Designing a minibinder against a ToxN/AbiQ family toxin

The binder covered a patch made of the target's N-terminal loop and strand, a later loop, and a nearby helix, a surface mixing charged and nonpolar side chains. The target was a Bacillota ToxN/AbiQ family toxin from a type III toxin-antitoxin system, and the binder a helical protein of 65 residues.

Target sequence: MEYIAEIHSLSAKFFTDYPHSQYPEIAVKKNRPYSCLLIEYMDDLFICIPFRSHIRHPHAYHFKSSARSQRSQSGLDYTKSILIKDNAYIDATVPALVDQDEYKETMVNLPRIVQEVFSYISDYRDDLNEVRKLHPREWQRRYGRSTLPYFESFLRNTSASE

Starting binder: MSERLEEFRKQQGVLVEGFPKEQRKEFIDKLVELVEDGKSYREVQREMTKLWFKLKKENEEEKKR

All structures and binding effects here were computed, not measured. Each candidate made substitutions in the baseline, the best binder so far, and was compared with it.

1. The Gln12Glu and Arg42Ala variant was predicted to engage the target less strongly than the starting baseline. On binder helix 1, Gln12 had hydrogen-bonded to target Tyr103. On helix 3, Arg42 had formed a salt bridge with target Glu6, lain against His8 and hydrogen-bonded to Asn87. Alanine could offer neither polar interaction, but the candidate had no reliable placement, and neither substitution was isolated.

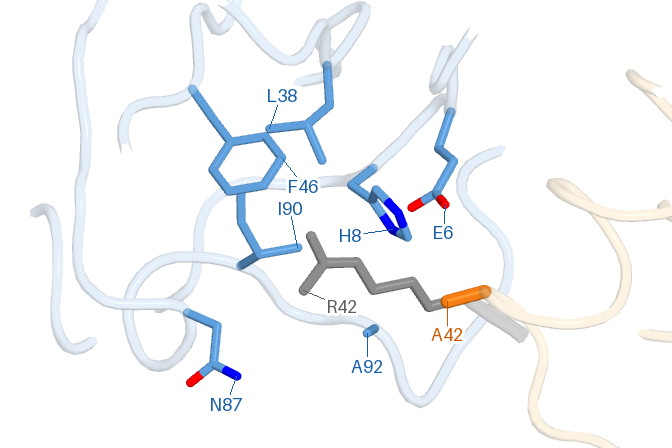
Arg42Ala near target Glu6, His8 and Asn87, with the old side chain gray, the new one orange and target residues blue. These views use one predicted model apiece and draw its polar contacts as dashes; the description keeps to bonds found in a majority of the models.

2. Met1Phe with Gln11Lys brought a large drop in predicted affinity. The binder's terminal Met1 had only grazed target Val94, whereas Gln11, on helix 1, had hydrogen-bonded to the target's Val98 backbone and rested on Tyr103. Lysine may have suited that niche poorly, though no dependable complex emerged to show it.

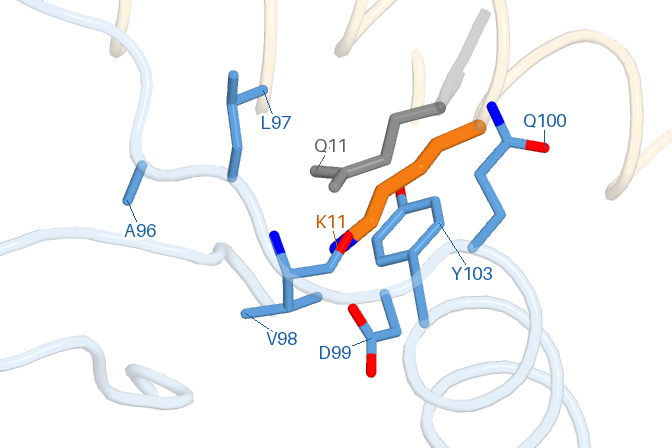
Gln11Lys overlaid on the earlier pose, near target Val98 and Tyr103.

3. Arg42Asp alone was expected to compromise binding severely. It replaced a long, positive side chain with a short, negative one beside target Glu6. The binder could not be placed with confidence, but repulsion and lost reach toward target His8 and Asn87 were plausible causes.

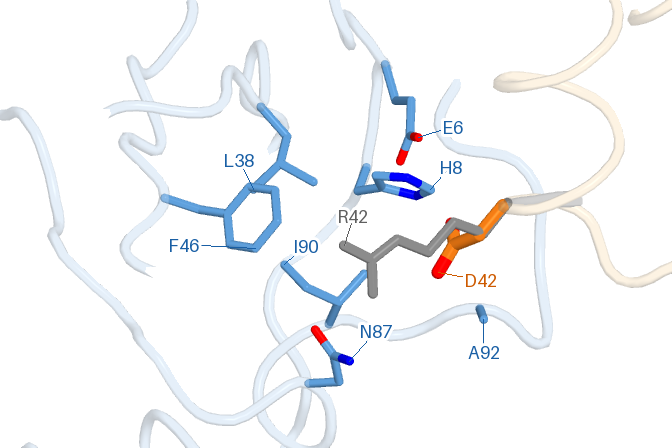
Arg42Asp overlaid on the earlier pose, near target Glu6, His8 and Asn87.

4. All told, the Glu17Tyr and Arg42His variant bound far more weakly in the model, with no trustworthy pose. Glu17, on helix 1, had merely brushed target Lys104. Histidine, shorter than arginine and mostly neutral, probably could not maintain the salt bridge to target Glu6, although the tyrosine may also have contributed.

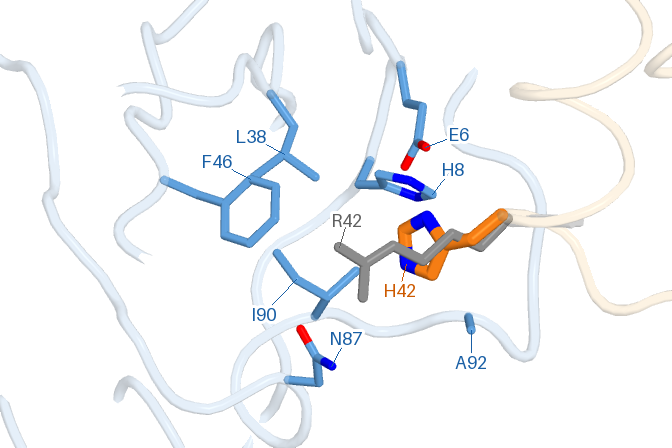
Arg42His overlaid on the earlier pose, near target Glu6, His8 and Asn87.

5. The computed verdict on Gly18Asp with Tyr41Asn was improved binding, and this candidate became the baseline. On helix 1, Asp18 formed a salt bridge with target Lys104 where glycine had made no lasting contact. On helix 3, Asn41 traded tyrosine's packing along target Thr93, Val94 and Pro95 for a hydrogen bond to the Ala92 backbone. Binder Lys50 also paired with target Glu2, while binder Glu7 left target Leu97 and binder Gln11 lost its backbone bond. Either substitution could have supplied the gain.

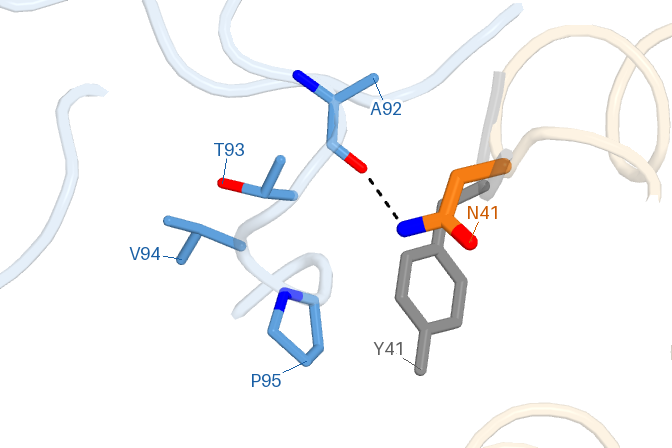
Tyr41Asn beside target Ala92, Thr93, Val94 and Pro95.

6. With Leu15Gly and Phe53Tyr, the binder was predicted to hold the target much less firmly, and its placement was uncertain. Leu15, on helix 1, had nestled against target Tyr103, Lys104 and Met107, and Phe53, on helix 3, against target Tyr3 and Leu110. Glycine removed a nonpolar side chain and tyrosine added a hydroxyl, so both patches may have suffered.

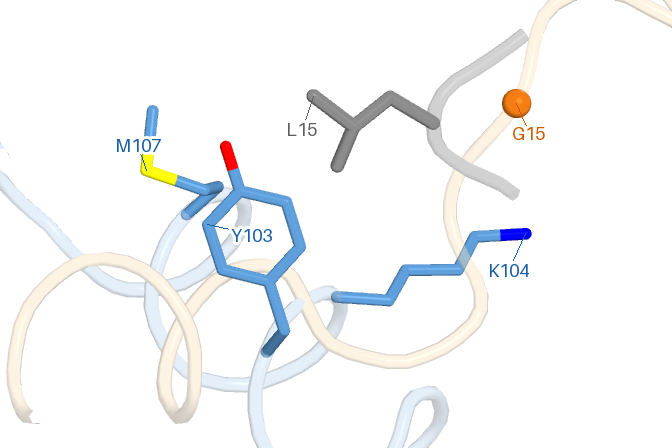
Leu15Gly overlaid on the earlier pose, near target Tyr103, Lys104 and Met107.

7. The Arg42Ile and Arg46Asn variant engaged the target far less strongly than the baseline in the calculation. Both helix 3 arginines had formed salt bridges with target Glu6, and Arg46 had also leaned on target Ile4. No reliable complex emerged, but two neutral replacements presumably left that glutamate without a partner.

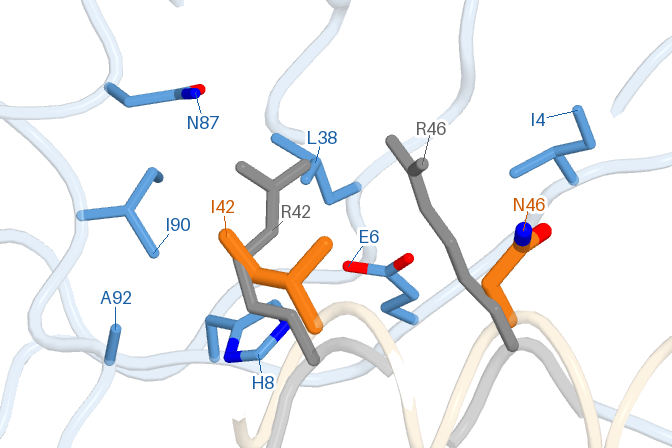
Arg42Ile and Arg46Asn near target Ile4, Glu6 and His8.

8. Asn41Ile with Trp52Gln sharply lowered predicted affinity and left the pose unresolved. Isoleucine's side chain could not reproduce the hydrogen bond from Asn41 to the target's Ala92 backbone. Polar glutamine seemed a poor substitute for Trp52, on helix 3, which had covered target Met107 and Val108. Their effects could not be separated.

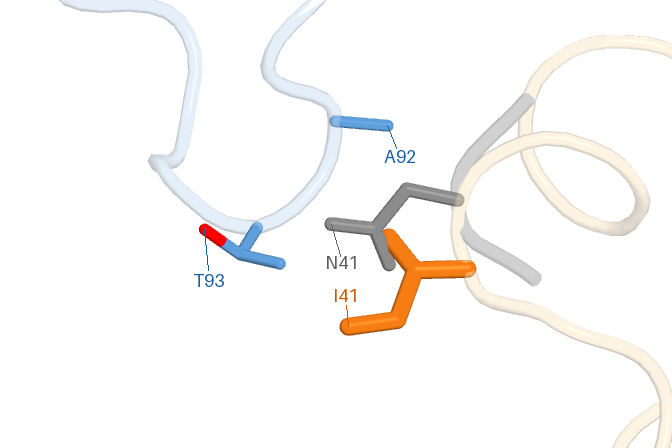
Asn41Ile overlaid on the earlier pose, near target Ala92 and Thr93.

9. Lys10Arg was expected to leave binding essentially untouched, and the baseline stayed. This helix 1 position hydrogen-bonded to target Gln100 through its own backbone both before and after, which probably explained the indifference to the swap.

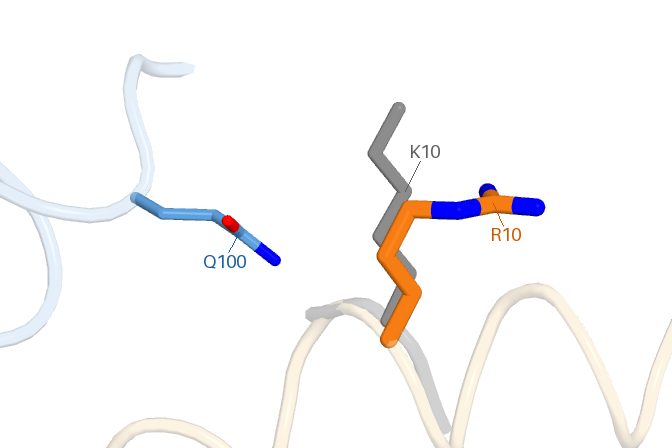
Lys10Arg beside target Gln100.

10. Overall, the Phe53Tyr and Lys56Glu variant was modelled as binding more weakly. Tyr53 gave up phenylalanine's packing against target Tyr3 and Leu110, instead touching Glu2 and hydrogen-bonding to the Tyr3 backbone. Binder Lys50 lost its salt bridge to target Glu2. Position 56, further along helix 3, made no stable contact either way, so the tyrosine was the likelier cause.

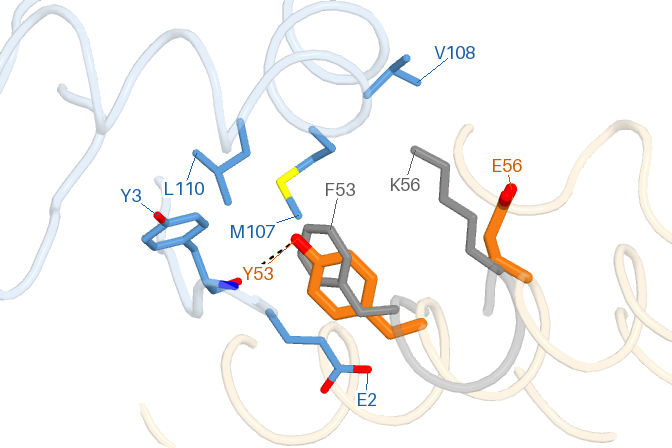
Phe53Tyr and Lys56Glu near target Glu2, Tyr3 and Leu110.

11. For Trp52Phe, the predicted verdict was improved binding, and the substitution joined the baseline. The smaller ring kept contact with target Met107 but not Val108, and neighbouring binder Phe53 now reached Met107 too. Less bulk may have let both rings settle around the methionine.

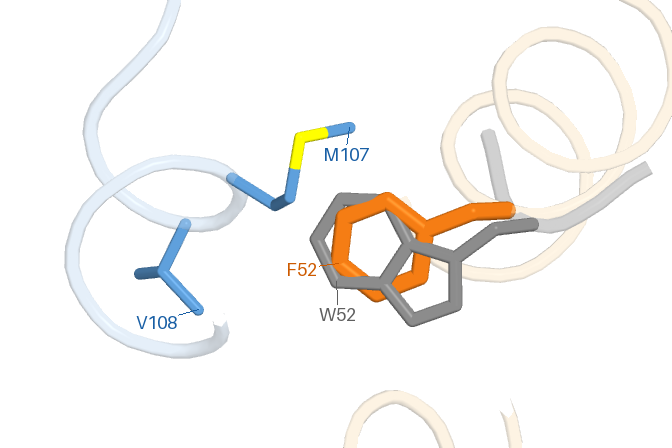
Trp52Phe beside target Met107 and Val108.

12. With Lys10His and Arg46Ala, the binder held the target much less firmly in the model. His10 kept its backbone hydrogen bond to target Gln100 and added packing there. Ala46, however, scarcely reached target Ile4 and lost arginine's salt bridge to Glu6. That loss probably outweighed the additions, which included binder Phe8 meeting target Pro95.

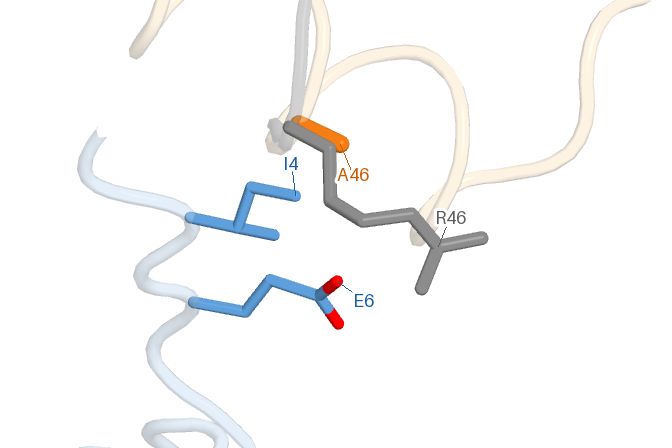
Arg46Ala near target Ile4 and Glu6.

13. The Arg24Gln variant was predicted to engage the target about as strongly as the baseline, and was not kept. Neither side chain at this helix 2 position made a persistent target contact, consistent with a site outside the interface.

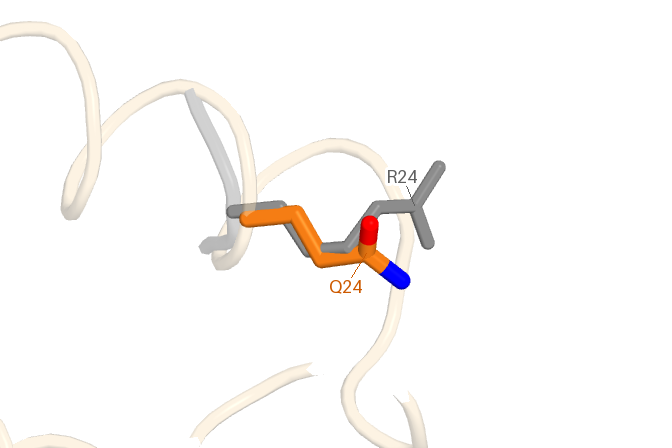
Arg24Gln, with no target residue near enough to draw.

14. Glu17Asp with Gln45Val lowered computed affinity. Asp17 preserved the salt bridge that Glu17 had by then formed with target Lys104. On helix 3, Val45 rested against target Glu6 but lost glutamine's hydrogen bond to the Ile7 backbone. That exposed stretch of target strand probably favored a polar partner.

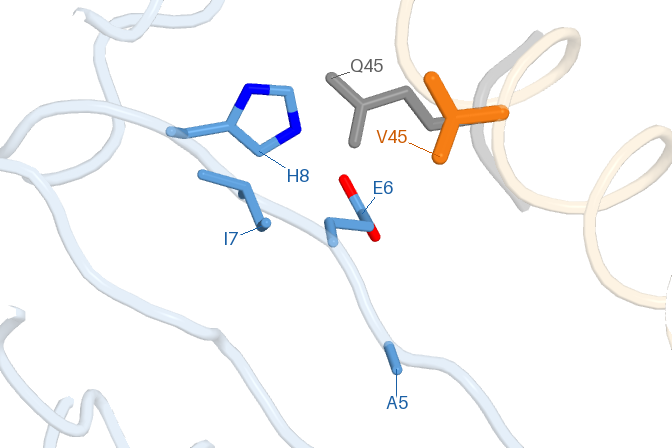
Gln45Val beside target Glu6 and Ile7.

15. Gln11Tyr with Lys50His was expected to impair binding badly. Tyr11 lay against target Tyr103, as glutamine had. On helix 3, His50 hardly reached target Glu2, lysine's salt-bridge partner, and binder Val14 lost contact with target Lys104. The missing charge pair was a plausible cause, though the bulkier tyrosine could also have disturbed helix 1.

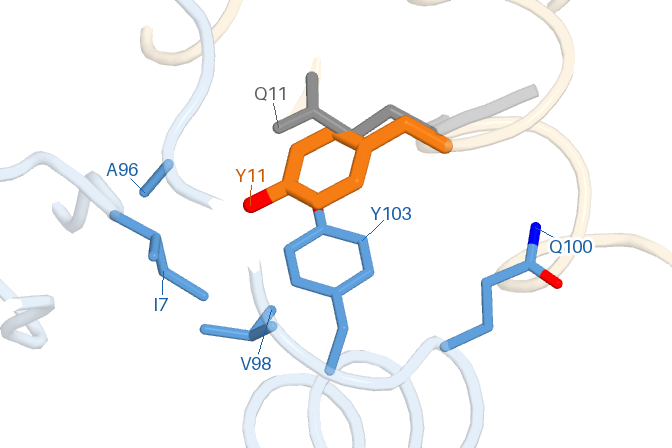
Gln11Tyr near target Val98, Gln100 and Tyr103.

16. On balance, the Val14Gly and Leu15Tyr variant was predicted to bind far more weakly, without a credible pose. On helix 1, Val14 had contacted target Lys104, and Leu15 target Tyr103 and Met107. Glycine may have left a gap and loosened the helix, while tyrosine may have crowded the leucine's site.

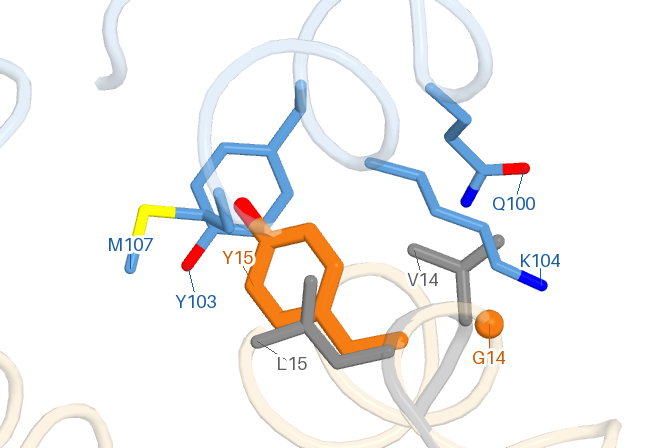
Val14Gly and Leu15Tyr overlaid on the earlier pose, near target Tyr103, Lys104 and Met107.

17. The modelled verdict on Glu7Asp with Asp18Glu was stronger binding, and both entered the baseline. On helix 1, Asp7 sat against target Pro95, which glutamate had only skimmed. The longer Glu18 exchanged the salt bridge to target Lys104 for packing against Val108. Binder Phe8 met target Pro95, and binder Gln11 hydrogen-bonded to the target's Ala96 backbone. A closer overall fit may have accounted for the gain, which could not be assigned to either substitution.

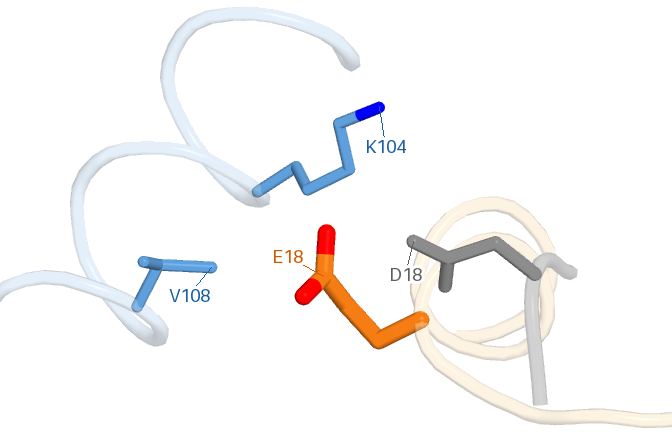
Asp18Glu near target Lys104 and Val108.

18. With Arg42Met and Lys50Val, the binder was predicted to hold the target far less firmly. Met42 still touched target His8 but lost Glu6, Asn87 and Ala92. Val50 touched target Glu2 without a salt bridge. Nonpolar contact apparently could not replace charge pairing at these acidic residues.

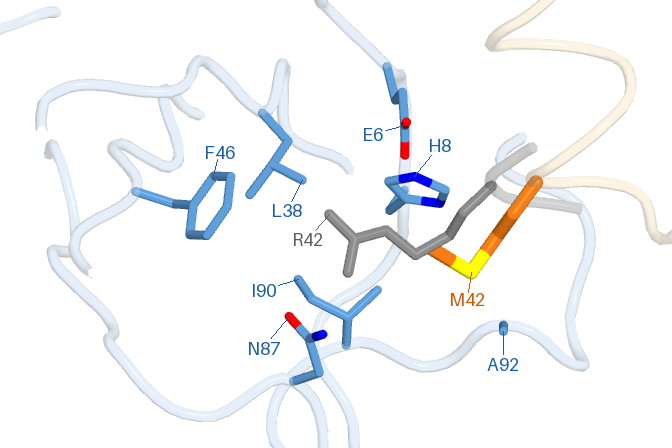
Arg42Met near target Glu6, His8, Asn87 and Ala92.

19. The Lys10Arg variant, now made on the later baseline, engaged the target about as strongly as that baseline in the model, and was not kept. Both residues lay against target Leu97 and made the backbone hydrogen bond to target Gln100, so they appeared interchangeable.

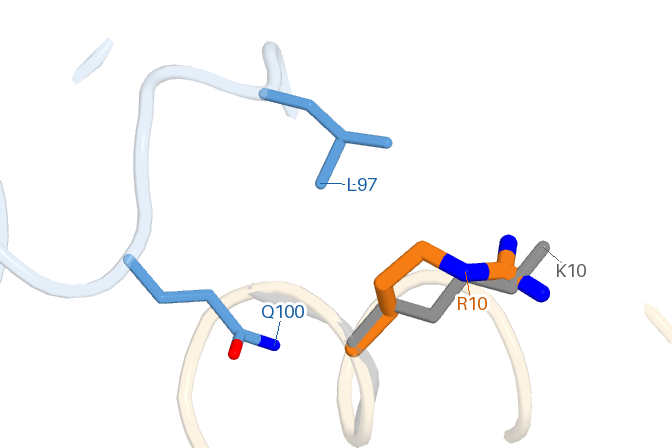
Lys10Arg beside target Leu97 and Gln100.

The best design was candidate 17, which differed from the start by Glu7Asp, Gly18Glu, Tyr41Asn and Trp52Phe. It was predicted to bind far better than the starting binder, with a confidently modelled interface.

Final binder: MSERLEDFRKQQGVLVEEFPKEQRKEFIDKLVELVEDGKSNREVQREMTKLFFKLKKENEEEKKR

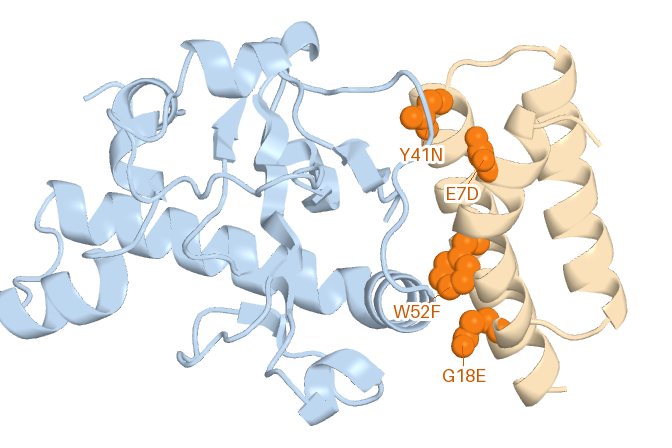
The whole final complex, with the target pale blue, the binder pale orange and side chains that differ from the start as orange spheres.

The predictions favored long, positive side chains on binder helix 3, facing the target's acidic N-terminal segment: Arg42 and Arg46 for target Glu6, and Lys50 for target Glu2. Every candidate that replaced one fared worse, although only Arg42Asp was tested alone. They also favored amides facing exposed target backbone, with binder Gln45 at target Ile7, binder Asn41 at target Ala92 and Val94, and binder Gln11 at target Ala96.

Along the target helix, the preference was for nonpolar packing from binder Val14, Leu15, Phe52 and Phe53, centred on target Met107, with phenylalanine ahead of tryptophan at position 52. Binder Glu17 paired with target Lys104, Glu18 covered target Val108, and Asp7 and Phe8 met target Pro95. Binder position 10 accepted arginine, and position 24 glutamine. The changes to avoid, mostly inferred from paired substitutions, were neutral or acidic replacements for the three basic residues, glycine at 14 or 15, valine at 45 and tyrosine at 53.